# Shaping an antibody Fv against ribosomal protein uS19c

The starting design was an antibody Fv modelled against small ribosomal subunit protein uS19c. VH held a loop near the target's N terminus, while VL lay across a neighbouring hydrophobic patch edged by helices.

Target sequence: MAPLINRFPFVANHLKRMITKLNANDEKHVIKSWSRASMIIPEMVGHRIAIHNGKKHRPIQIKDAMVGHKLGEFALTRARKPQKQQNVKKPGKKK

Starting design: VH: QVQLVQSGAEVKKPGSSVKVSCKASGGSFSDAVINWVRQAPGQGLEWMGGIDPKYGTANYAQKFQGRVTITADKSTSTAYMELSSLRSEDTAVYYCARTPLTENPLSQYMDVWGQGTTVTVSS VL: QSVLTQPPSASGTPGQRVTISCSGSSSNFRGLLVNWYQQLPGTAPKLLIYDSNKRASGVPDRFSGSKSGTSASLAISGLQSEDEADYYCAAPNFLLKSLVFGGGIKLTVL

Backbone model:
């Protein structure tokens, strides 16, 4: 049986507070975070979040396709040249 | 087939509490979230809260925070909703409803509903 | 605060196609999965459409759901008198770990 994962996801409290404040004011400020384990939720779409990759905060623009993934999936420790397709994993992988 | 069977109608006085039960049968109690939704006469549906029986974790709507307590007993496959400090505007039909666990973290639908429990708070 | 807005009523005649709408706040709504519930008079609600566009078990294919931008829609083709009911959209709020219903729409079949 595949894992059941649609329980309400983990989101760090500082991210919840910042996203709540910015959405209430219709503002788009870059949010710094160390929380690689936080799940990207729909309320984050359109914001820029700078995730610490072990060396520095690397900003990413949150897009619809990222929802359901963890922030850490987009915080690479080494920059690479852009590729044709991004290697974004979908939630609920089977097997 | 999963079924949710609720406790019977209640008549209560203002200031008292009510505890409604919701017994699950025909499926896994621990593989779903049990929600509580109410509907005042002539009004729409209003989510009150829900519980994950596996971990005992409950979430509540802000409107009911501090007045509602949702619990679950895995040994009897029964969820409970207790609403305290009752007022006449708490007169409503109270439903339990199941959100099944799935592979999609964004999926939060209620596929099975109880028959409803009428709670009347006399003024 | 997240709010789902539905018109209070709609009507149609048998055989027609009716579209029922549900609107949310702009940036959040685009990523949400919207669910639709039918409530016949005097009965408990019943799931019609889940995850925006999937029909629940036993629901005829004349019911369909869609979502774009800040709006979700429930379409009922081949309208029948038994479709006269209240219809609710619903979606989660992941910041508050809650579920939110629209105000409901009473569909009258003339």

All structures and outcomes here came from computation, so the verdicts reflect predicted interfaces and not measured affinities. Numbering is sequential along each chain. Binder residues carry VH or VL, and residues without a chain label belong to the target.

VH Asp52 formed a salt bridge with Arg7, and CDR-H3 made hydrogen bonds with Ile5 and Asn6. From CDR-L3, VL Phe94 and VL Leu95 covered the patch formed by Phe8, Pro9, Ile19, Ile41 and Pro42. Each mutant was compared with its parent, the best design up to that point.

## VH L101Q and VL L95K

VH Leu101 touched Leu4 and Arg7, while VL Leu95 lay against Lys16, Ile19, Ile41 and Glu43. The predicted outcome was a large loss of affinity, so the parent stayed.

VL Lys95 hydrogen-bonded to Thr20 but left both isoleucines, and VH Gln101 moved to Ile5. The pose shifted, and VH Asp52 lost its salt bridge. Trading hydrophobic contact for a positive charge beside Lys16 probably contributed.

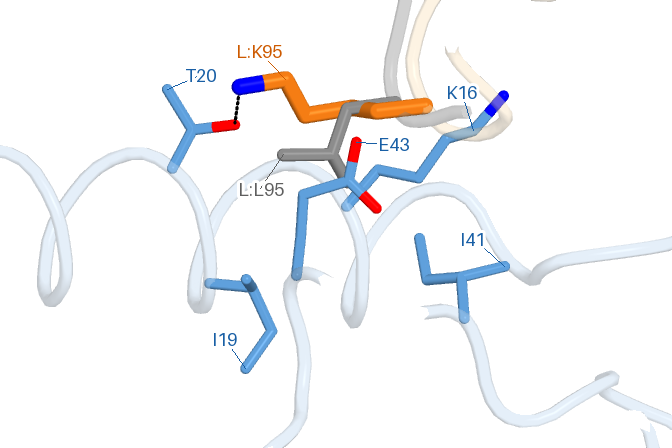
VL L95K with target Lys16, Ile19, Thr20 and Ile41, showing the old side chain in gray, the new one in orange and target residues in blue. Here and below, any dashes link polar atoms that lie close in one sampled model; the description keeps to bonds found in a majority of the models.

## VH E103K and VL F94Y

VH Glu103 only grazed the target's N terminus. VL Phe94 sat among Phe8, Pro9, Ile41 and Pro42. The mutant was predicted to bind about as well as the parent and was not kept.

VH Lys103 reached Pro3, while VL Tyr94 preserved the ring's contacts and added packing against Glu43. The site apparently had room for a hydroxyl.

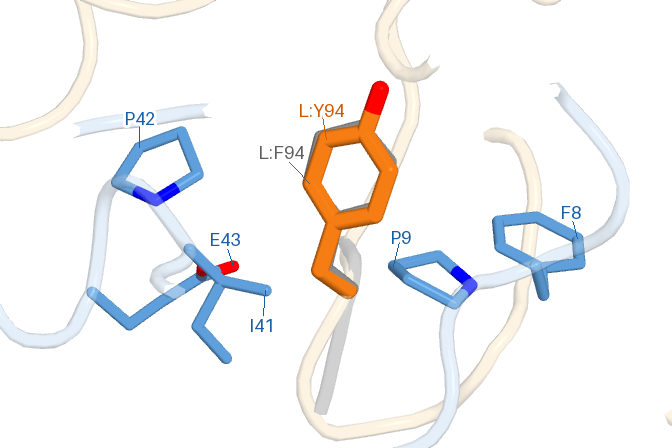
VL F94Y with target Phe8, Pro9, Ile41, Pro42 and Glu43.

## VH L101D and VL G31A

VH Leu101 contacted Leu4 and Arg7, and VL Gly31 hardly reached Pro42. The model suggested that the pair enhanced recognition, and this mutant became the parent.

In a shifted pose, VH Asp101 lay against Arg7, and VL Ala31 met Pro42 and Val67. An acid beside arginine and a methyl against nonpolar surface could each have helped, but their effects were not separated here.

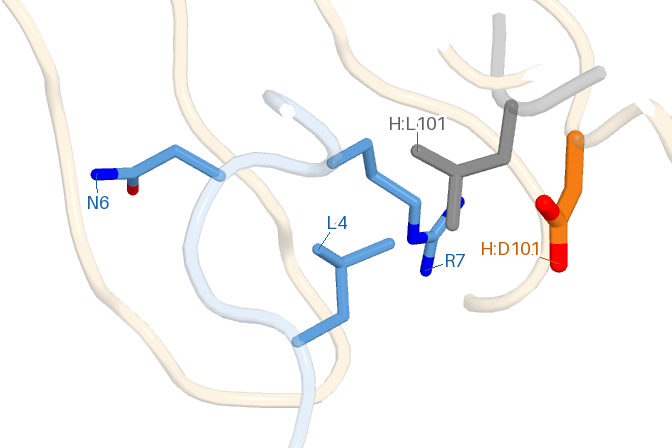
VH L101D with target Leu4, Asn6 and Arg7.

## VH Q108A and VL F94W

VH Gln108 hydrogen-bonded to the Arg7 backbone and touched Phe8, as did VL Phe94 in the hydrophobic patch. Predicted affinity trailed the parent's by a wide margin.

VH Ala108 made no lasting contact, and VL Trp94 left Phe8. Both substitutions therefore loosened the hold on the same loop, a likely cause of the loss.

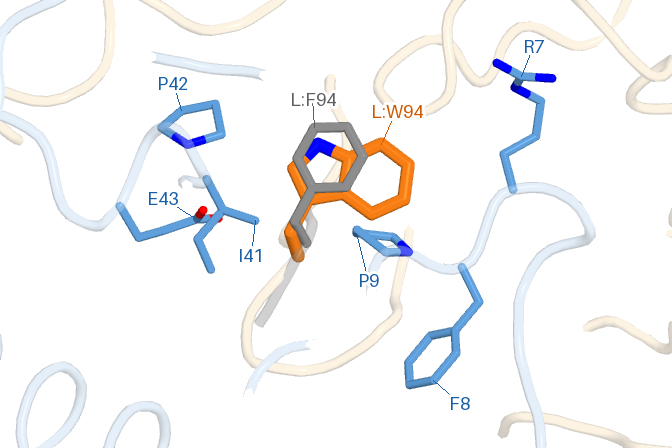
VL F94W with target Phe8, Pro9, Ile41 and Pro42.

## VH S30G and VL R30K/F94G

The VH Ser30 backbone bonded to Arg7, VL Arg30 paired with Asp64, and VL Phe94 filled the patch. Scoring placed this mutant far below the parent.

No reliable binding geometry emerged, so new contacts could not be read. Removal of the central aromatic ring was the most plausible cause.

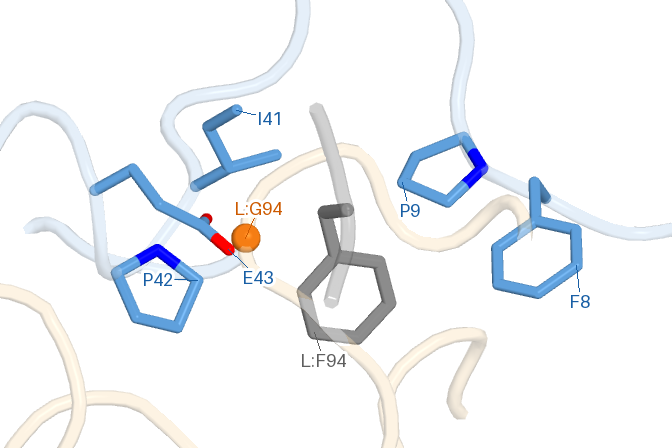
VL F94G, laid onto the parent's pose, with target Phe8, Pro9, Ile41 and Pro42.

## VL L95Q/S98I

VL Leu95 rested against Ile19 and Ile41, while VL Ser98 just brushed Phe8. The substitutions were predicted to leave the Fv binding much less tightly.

VL Gln95 hydrogen-bonded to Thr20 and the Lys16 backbone but lost Ile41, and VL Ile98 remained peripheral. As with lysine, new polar bonds apparently could not replace the leucine's fit.

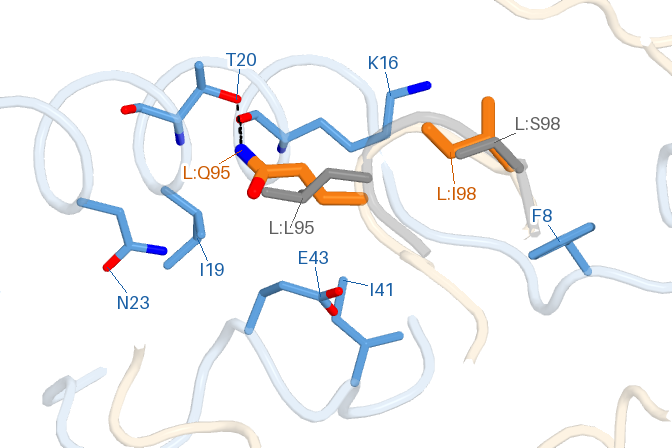
VL L95Q/S98I with target Phe8, Lys16, Ile19, Thr20 and Ile41.

## VH D101E/L106Q and VL L95F

VH Asp101 touched Arg7, VH Leu106 touched Val67, and VL Leu95 spanned Ile19 and Ile41. The prediction was a large drop in affinity.

VH Glu101 left Arg7 for Ala2, while VH Gln106 and VL Phe95 kept their predecessors' partners. The displaced acid, an amide against Val67 or an oversized ring could each have been responsible.

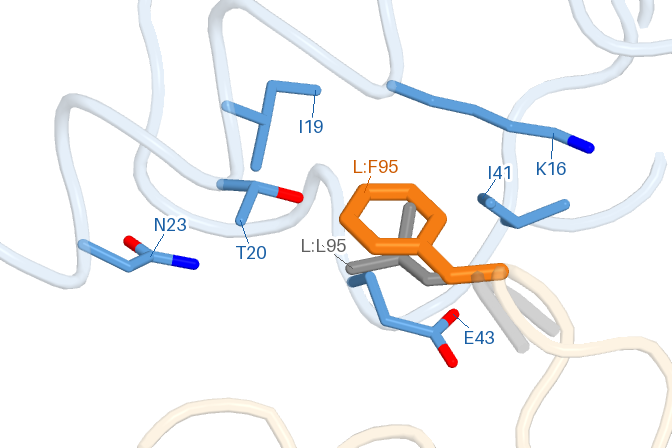
VL L95F with target Lys16, Ile19, Ile41 and Glu43.

## VH D31Y/N59L

VH Asp31 skimmed Arg7, and VH Asn59 had only faint contact with Asn6 and Phe8. Mutant and parent were predicted to bind about equally, so the parent stayed.

VH Leu59 reached Ile5 and Phe8, while VH Tyr31 found no stable partner. The contacts did not explain why the added packing brought no gain.

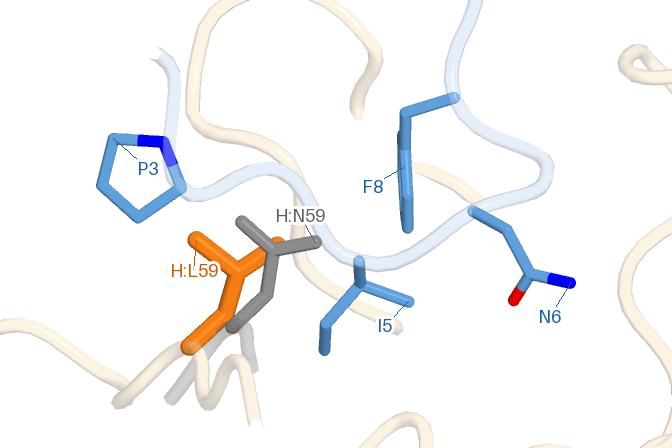
VH N59L with target Pro3, Ile5, Asn6 and Phe8.

## VH D31A and VL L32Y

VH Asp31 was marginal to Arg7, and VL Leu32 leaned on Pro42. Modelling suggested improved recognition, and both substitutions were carried forward.

VL Tyr32 kept Pro42 and hydrogen-bonded to Glu43, while VL Asn28 gained a bond to the Pro42 backbone. Since VH Ala31 stayed marginal, the VL change seemed the likelier contributor.

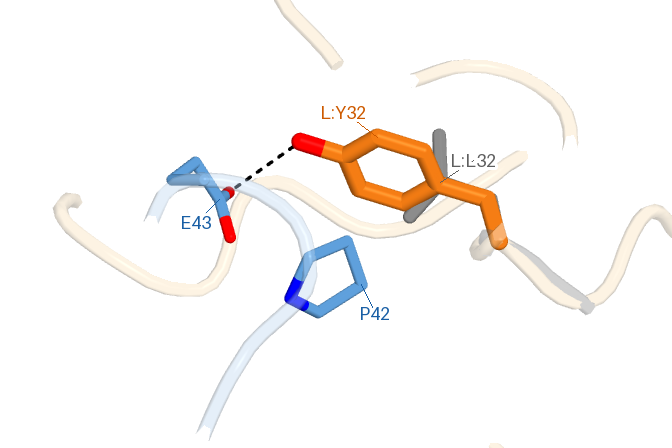
VL L32Y with target Pro42 and Glu43.

## VH S30T and VL F94P/L95H

VH Ser30 bonded to Arg7 through its backbone, while VL Phe94 and VL Leu95 covered the hydrophobic patch. Computed affinity fell far short of the parent's.

The model could not place this mutant with confidence. Losing both hydrophobic side chains probably removed its footing, and proline may also have distorted CDR-L3.

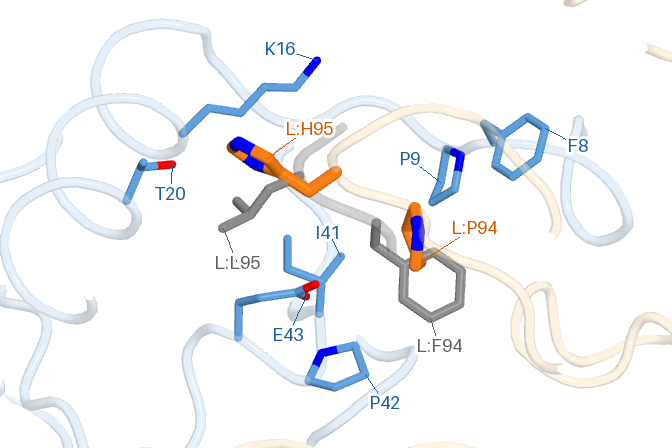
VL F94P/L95H with target Phe8, Pro9, Lys16, Ile41 and Pro42.

## VH P105D and VL S98G

VH Pro105 contacted Pro9 and Met39, and VL Ser98 lay at the edge of Phe8. Scoring put the mutant roughly level with the parent, which was retained.

VH Asp105 kept Pro9 and exchanged Met39 for Leu4, while VL Gly98 remained at the fringe. Neither original side chain appeared essential.

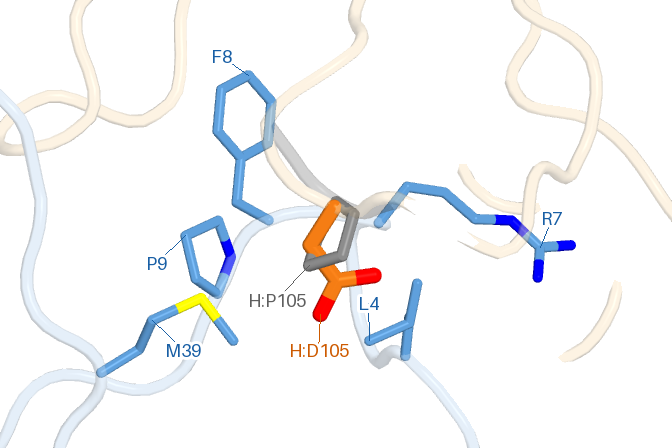
VH P105D with target Leu4, Pro9 and Met39.

## VH L106S and VL Y32P

VH Leu106 lay against Met39 and Val67, and VL Tyr32 engaged Pro42 and Glu43. The pair was predicted to leave binding weaker.

Both replacements scarcely reached the target. The pose shifted, and VL Arg30 lost its packing against Asp64. Reduced hydrophobic coverage, or proline constraining CDR-L1, could account for the loss.

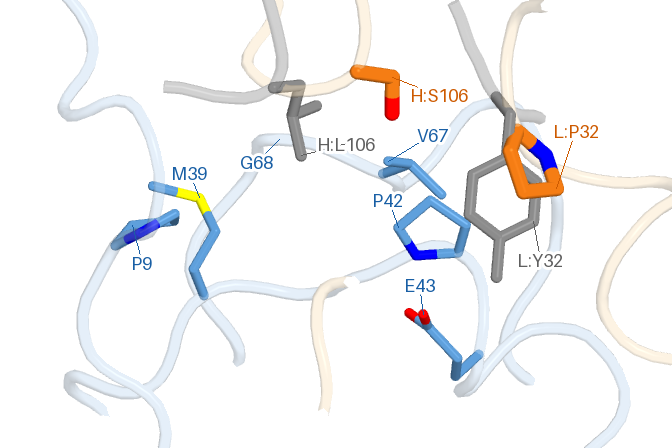
VH L106S and VL Y32P with target Met39, Pro42, Glu43 and Val67.

## VH V33Y and VL P92L

VH Val33 sat against Arg7, and VL Pro92 lightly touched Phe8. The predicted outcome was a steep loss of affinity.

Both larger side chains contacted Phe8, but VH Gln108 lost that contact and VH Leu106 left Met39. The extra bulk probably crowded an already occupied site.

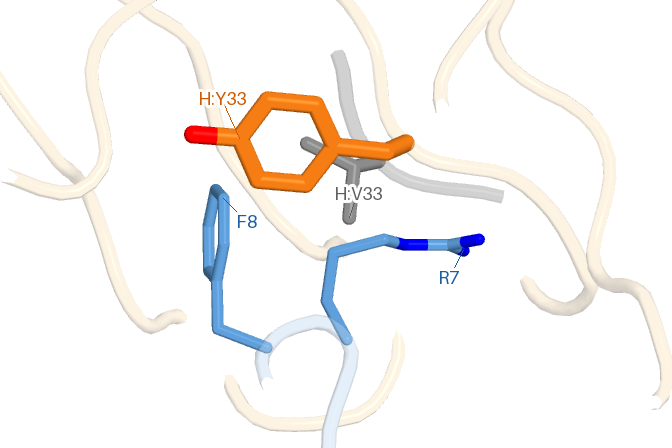
VH V33Y with target Arg7 and Phe8.

## VH N59F and VL K97W

VH Asn59 grazed Asn6 and Phe8. VL Lys97 touched Phe8, with its positive charge near Lys16. Against the parent, this mutant was predicted to bind far more weakly.

Both new rings met Phe8, but VL Phe94 lost its backbone hydrogen bond to Glu43. Crowding may have displaced CDR-L3 and outweighed any relief of charge repulsion.

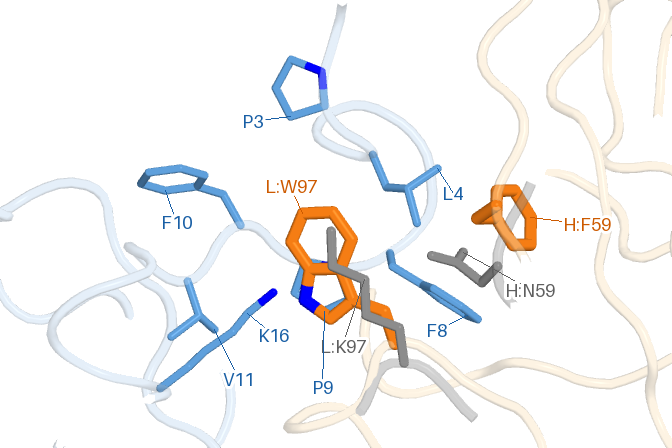
VH N59F and VL K97W with target Phe8, Pro9 and Lys16.

## VH D101L and VL Y32K/F94Y

VH Asp101 now formed a salt bridge with Arg7, VL Tyr32 bonded to Glu43, and VL Phe94 occupied the patch. The model suggested essentially unchanged recognition, and the parent stayed.

VH Leu101 lay along Arg7, VL Lys32 formed a salt bridge with Glu43, and VL Tyr94 kept the ring's contacts. The new ion pair may have offset the lost one.

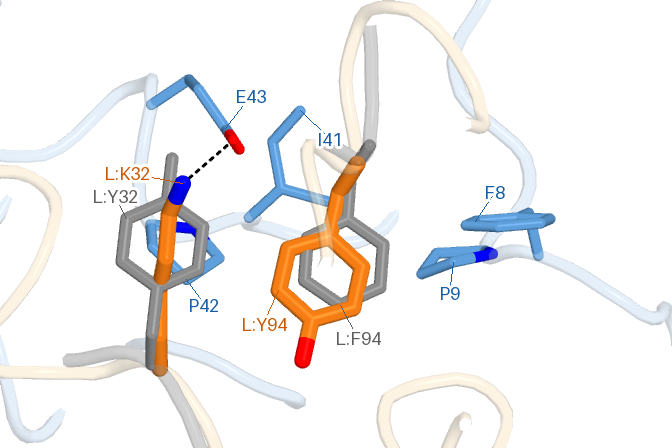
VL Y32K/F94Y with target Phe8, Pro9, Ile41, Pro42 and Glu43.

## VH D52R and VL F94W/K97L

VH Asp52 paired with Arg7, while VL Phe94 and VL Lys97 both contacted Phe8. Expected affinity lagged far behind the parent's.

VH Arg52 put a like charge beside Arg7, VL Trp94 lost the backbone bond to Glu43, and VL Leu97 kept Phe8. Charge reversal was a likely cause, though the tryptophan may have shared the blame.

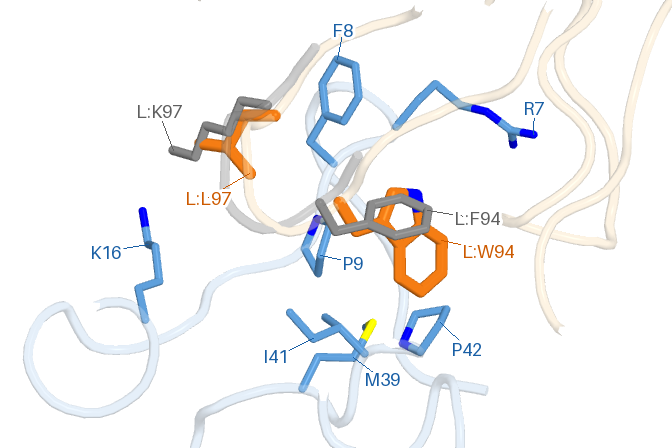
VL F94W/K97L with target Phe8, Pro9, Lys16, Met39 and Ile41.

## VH A31D and VL Y32S/K97V

VH Ala31 brushed Arg7, VL Tyr32 engaged Pro42 and Glu43, and VL Lys97 touched Phe8 near Lys16. Scoring placed the mutant above the parent, and it was kept.

VL Val97 contacted Ile5 and Phe8 with no charge to oppose Lys16. VL Ser32 gave up the Glu43 bond, and VH Asp31 remained marginal. The compact, neutral valine was thus the likeliest source of the gain, though it was never tested alone.

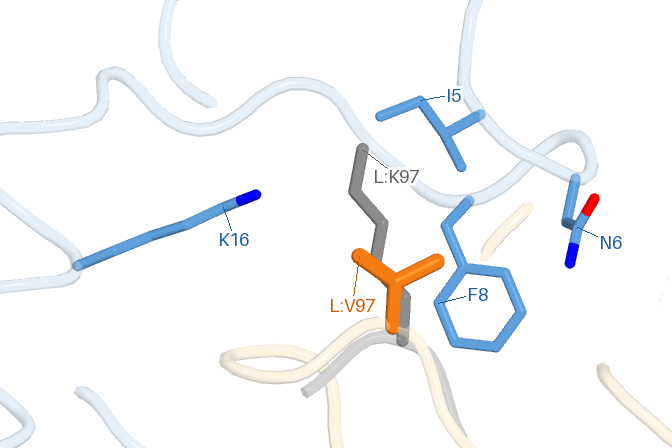
VL K97V with target Ile5, Asn6, Phe8 and Lys16.

## The resulting design

That last mutant was the best overall. It differed from the start by VH L101D and VL G31A/L32S/K97V, and was predicted to bind far better, with a confidently modelled interface.

Final design: VH: QVQLVQSGAEVKKPGSSVKVSCKASGGSFSDAVINWVRQAPGQGLEWMGGIDPKYGTANYAQKFQGRVTITADKSTSTAYMELSSLRSEDTAVYYCARTPDTENPLSQYMDVWGQGTTVTVSS VL: QSVLTQPPSASGTPGQRVTISCSGSSSNFRASLVNWYQQLPGTAPKLLIYDSNKRASGVPDRFSGSKSGTSASLAISGLQSEDEADYYCAAPNFLLVSLVFGGGIKLTVL

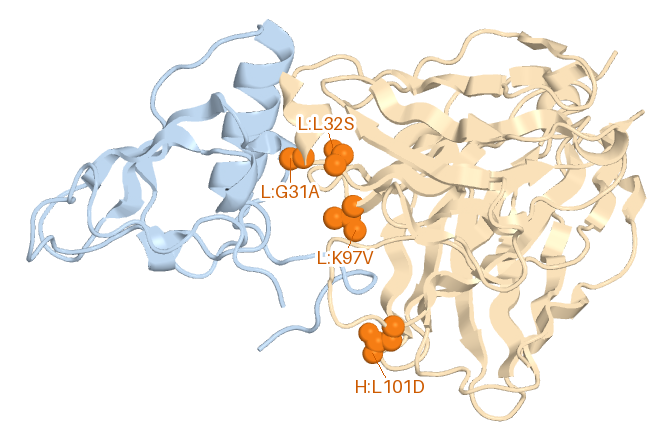
The whole final complex, with the target in pale blue, the binder in pale orange and side chains that differ from the start as orange spheres.

## What this target wants from a binder

Substitutions always came in groups, so preferences at single positions are inferences. The predictions most clearly favored a fitted hydrophobic pair in CDR-L3: phenylalanine or tyrosine at VL 94, between Phe8 and Pro42, and leucine at VL 95, against Ile19 and Ile41. Every mutant with anything else at either position fared far worse.

Around Arg7, they favored VH Asp52 for its charge and VH Gln108 for its bond to the target backbone. Aspartate also suited VH 101, although leucine was tolerated alongside other changes. Near Arg7 and Phe8, compact side chains such as VH Val33, VL Pro92 and VL Val97 did best. VL Ala31 and VH Leu106 supplied nonpolar contact at the rim, while VL 32 accepted varied side chains.

The predictions argued against positive charge at VH 52, large rings crowding Phe8, proline at VL 32 or VL 94, and trading the central hydrophobic contacts for hydrogen bonds.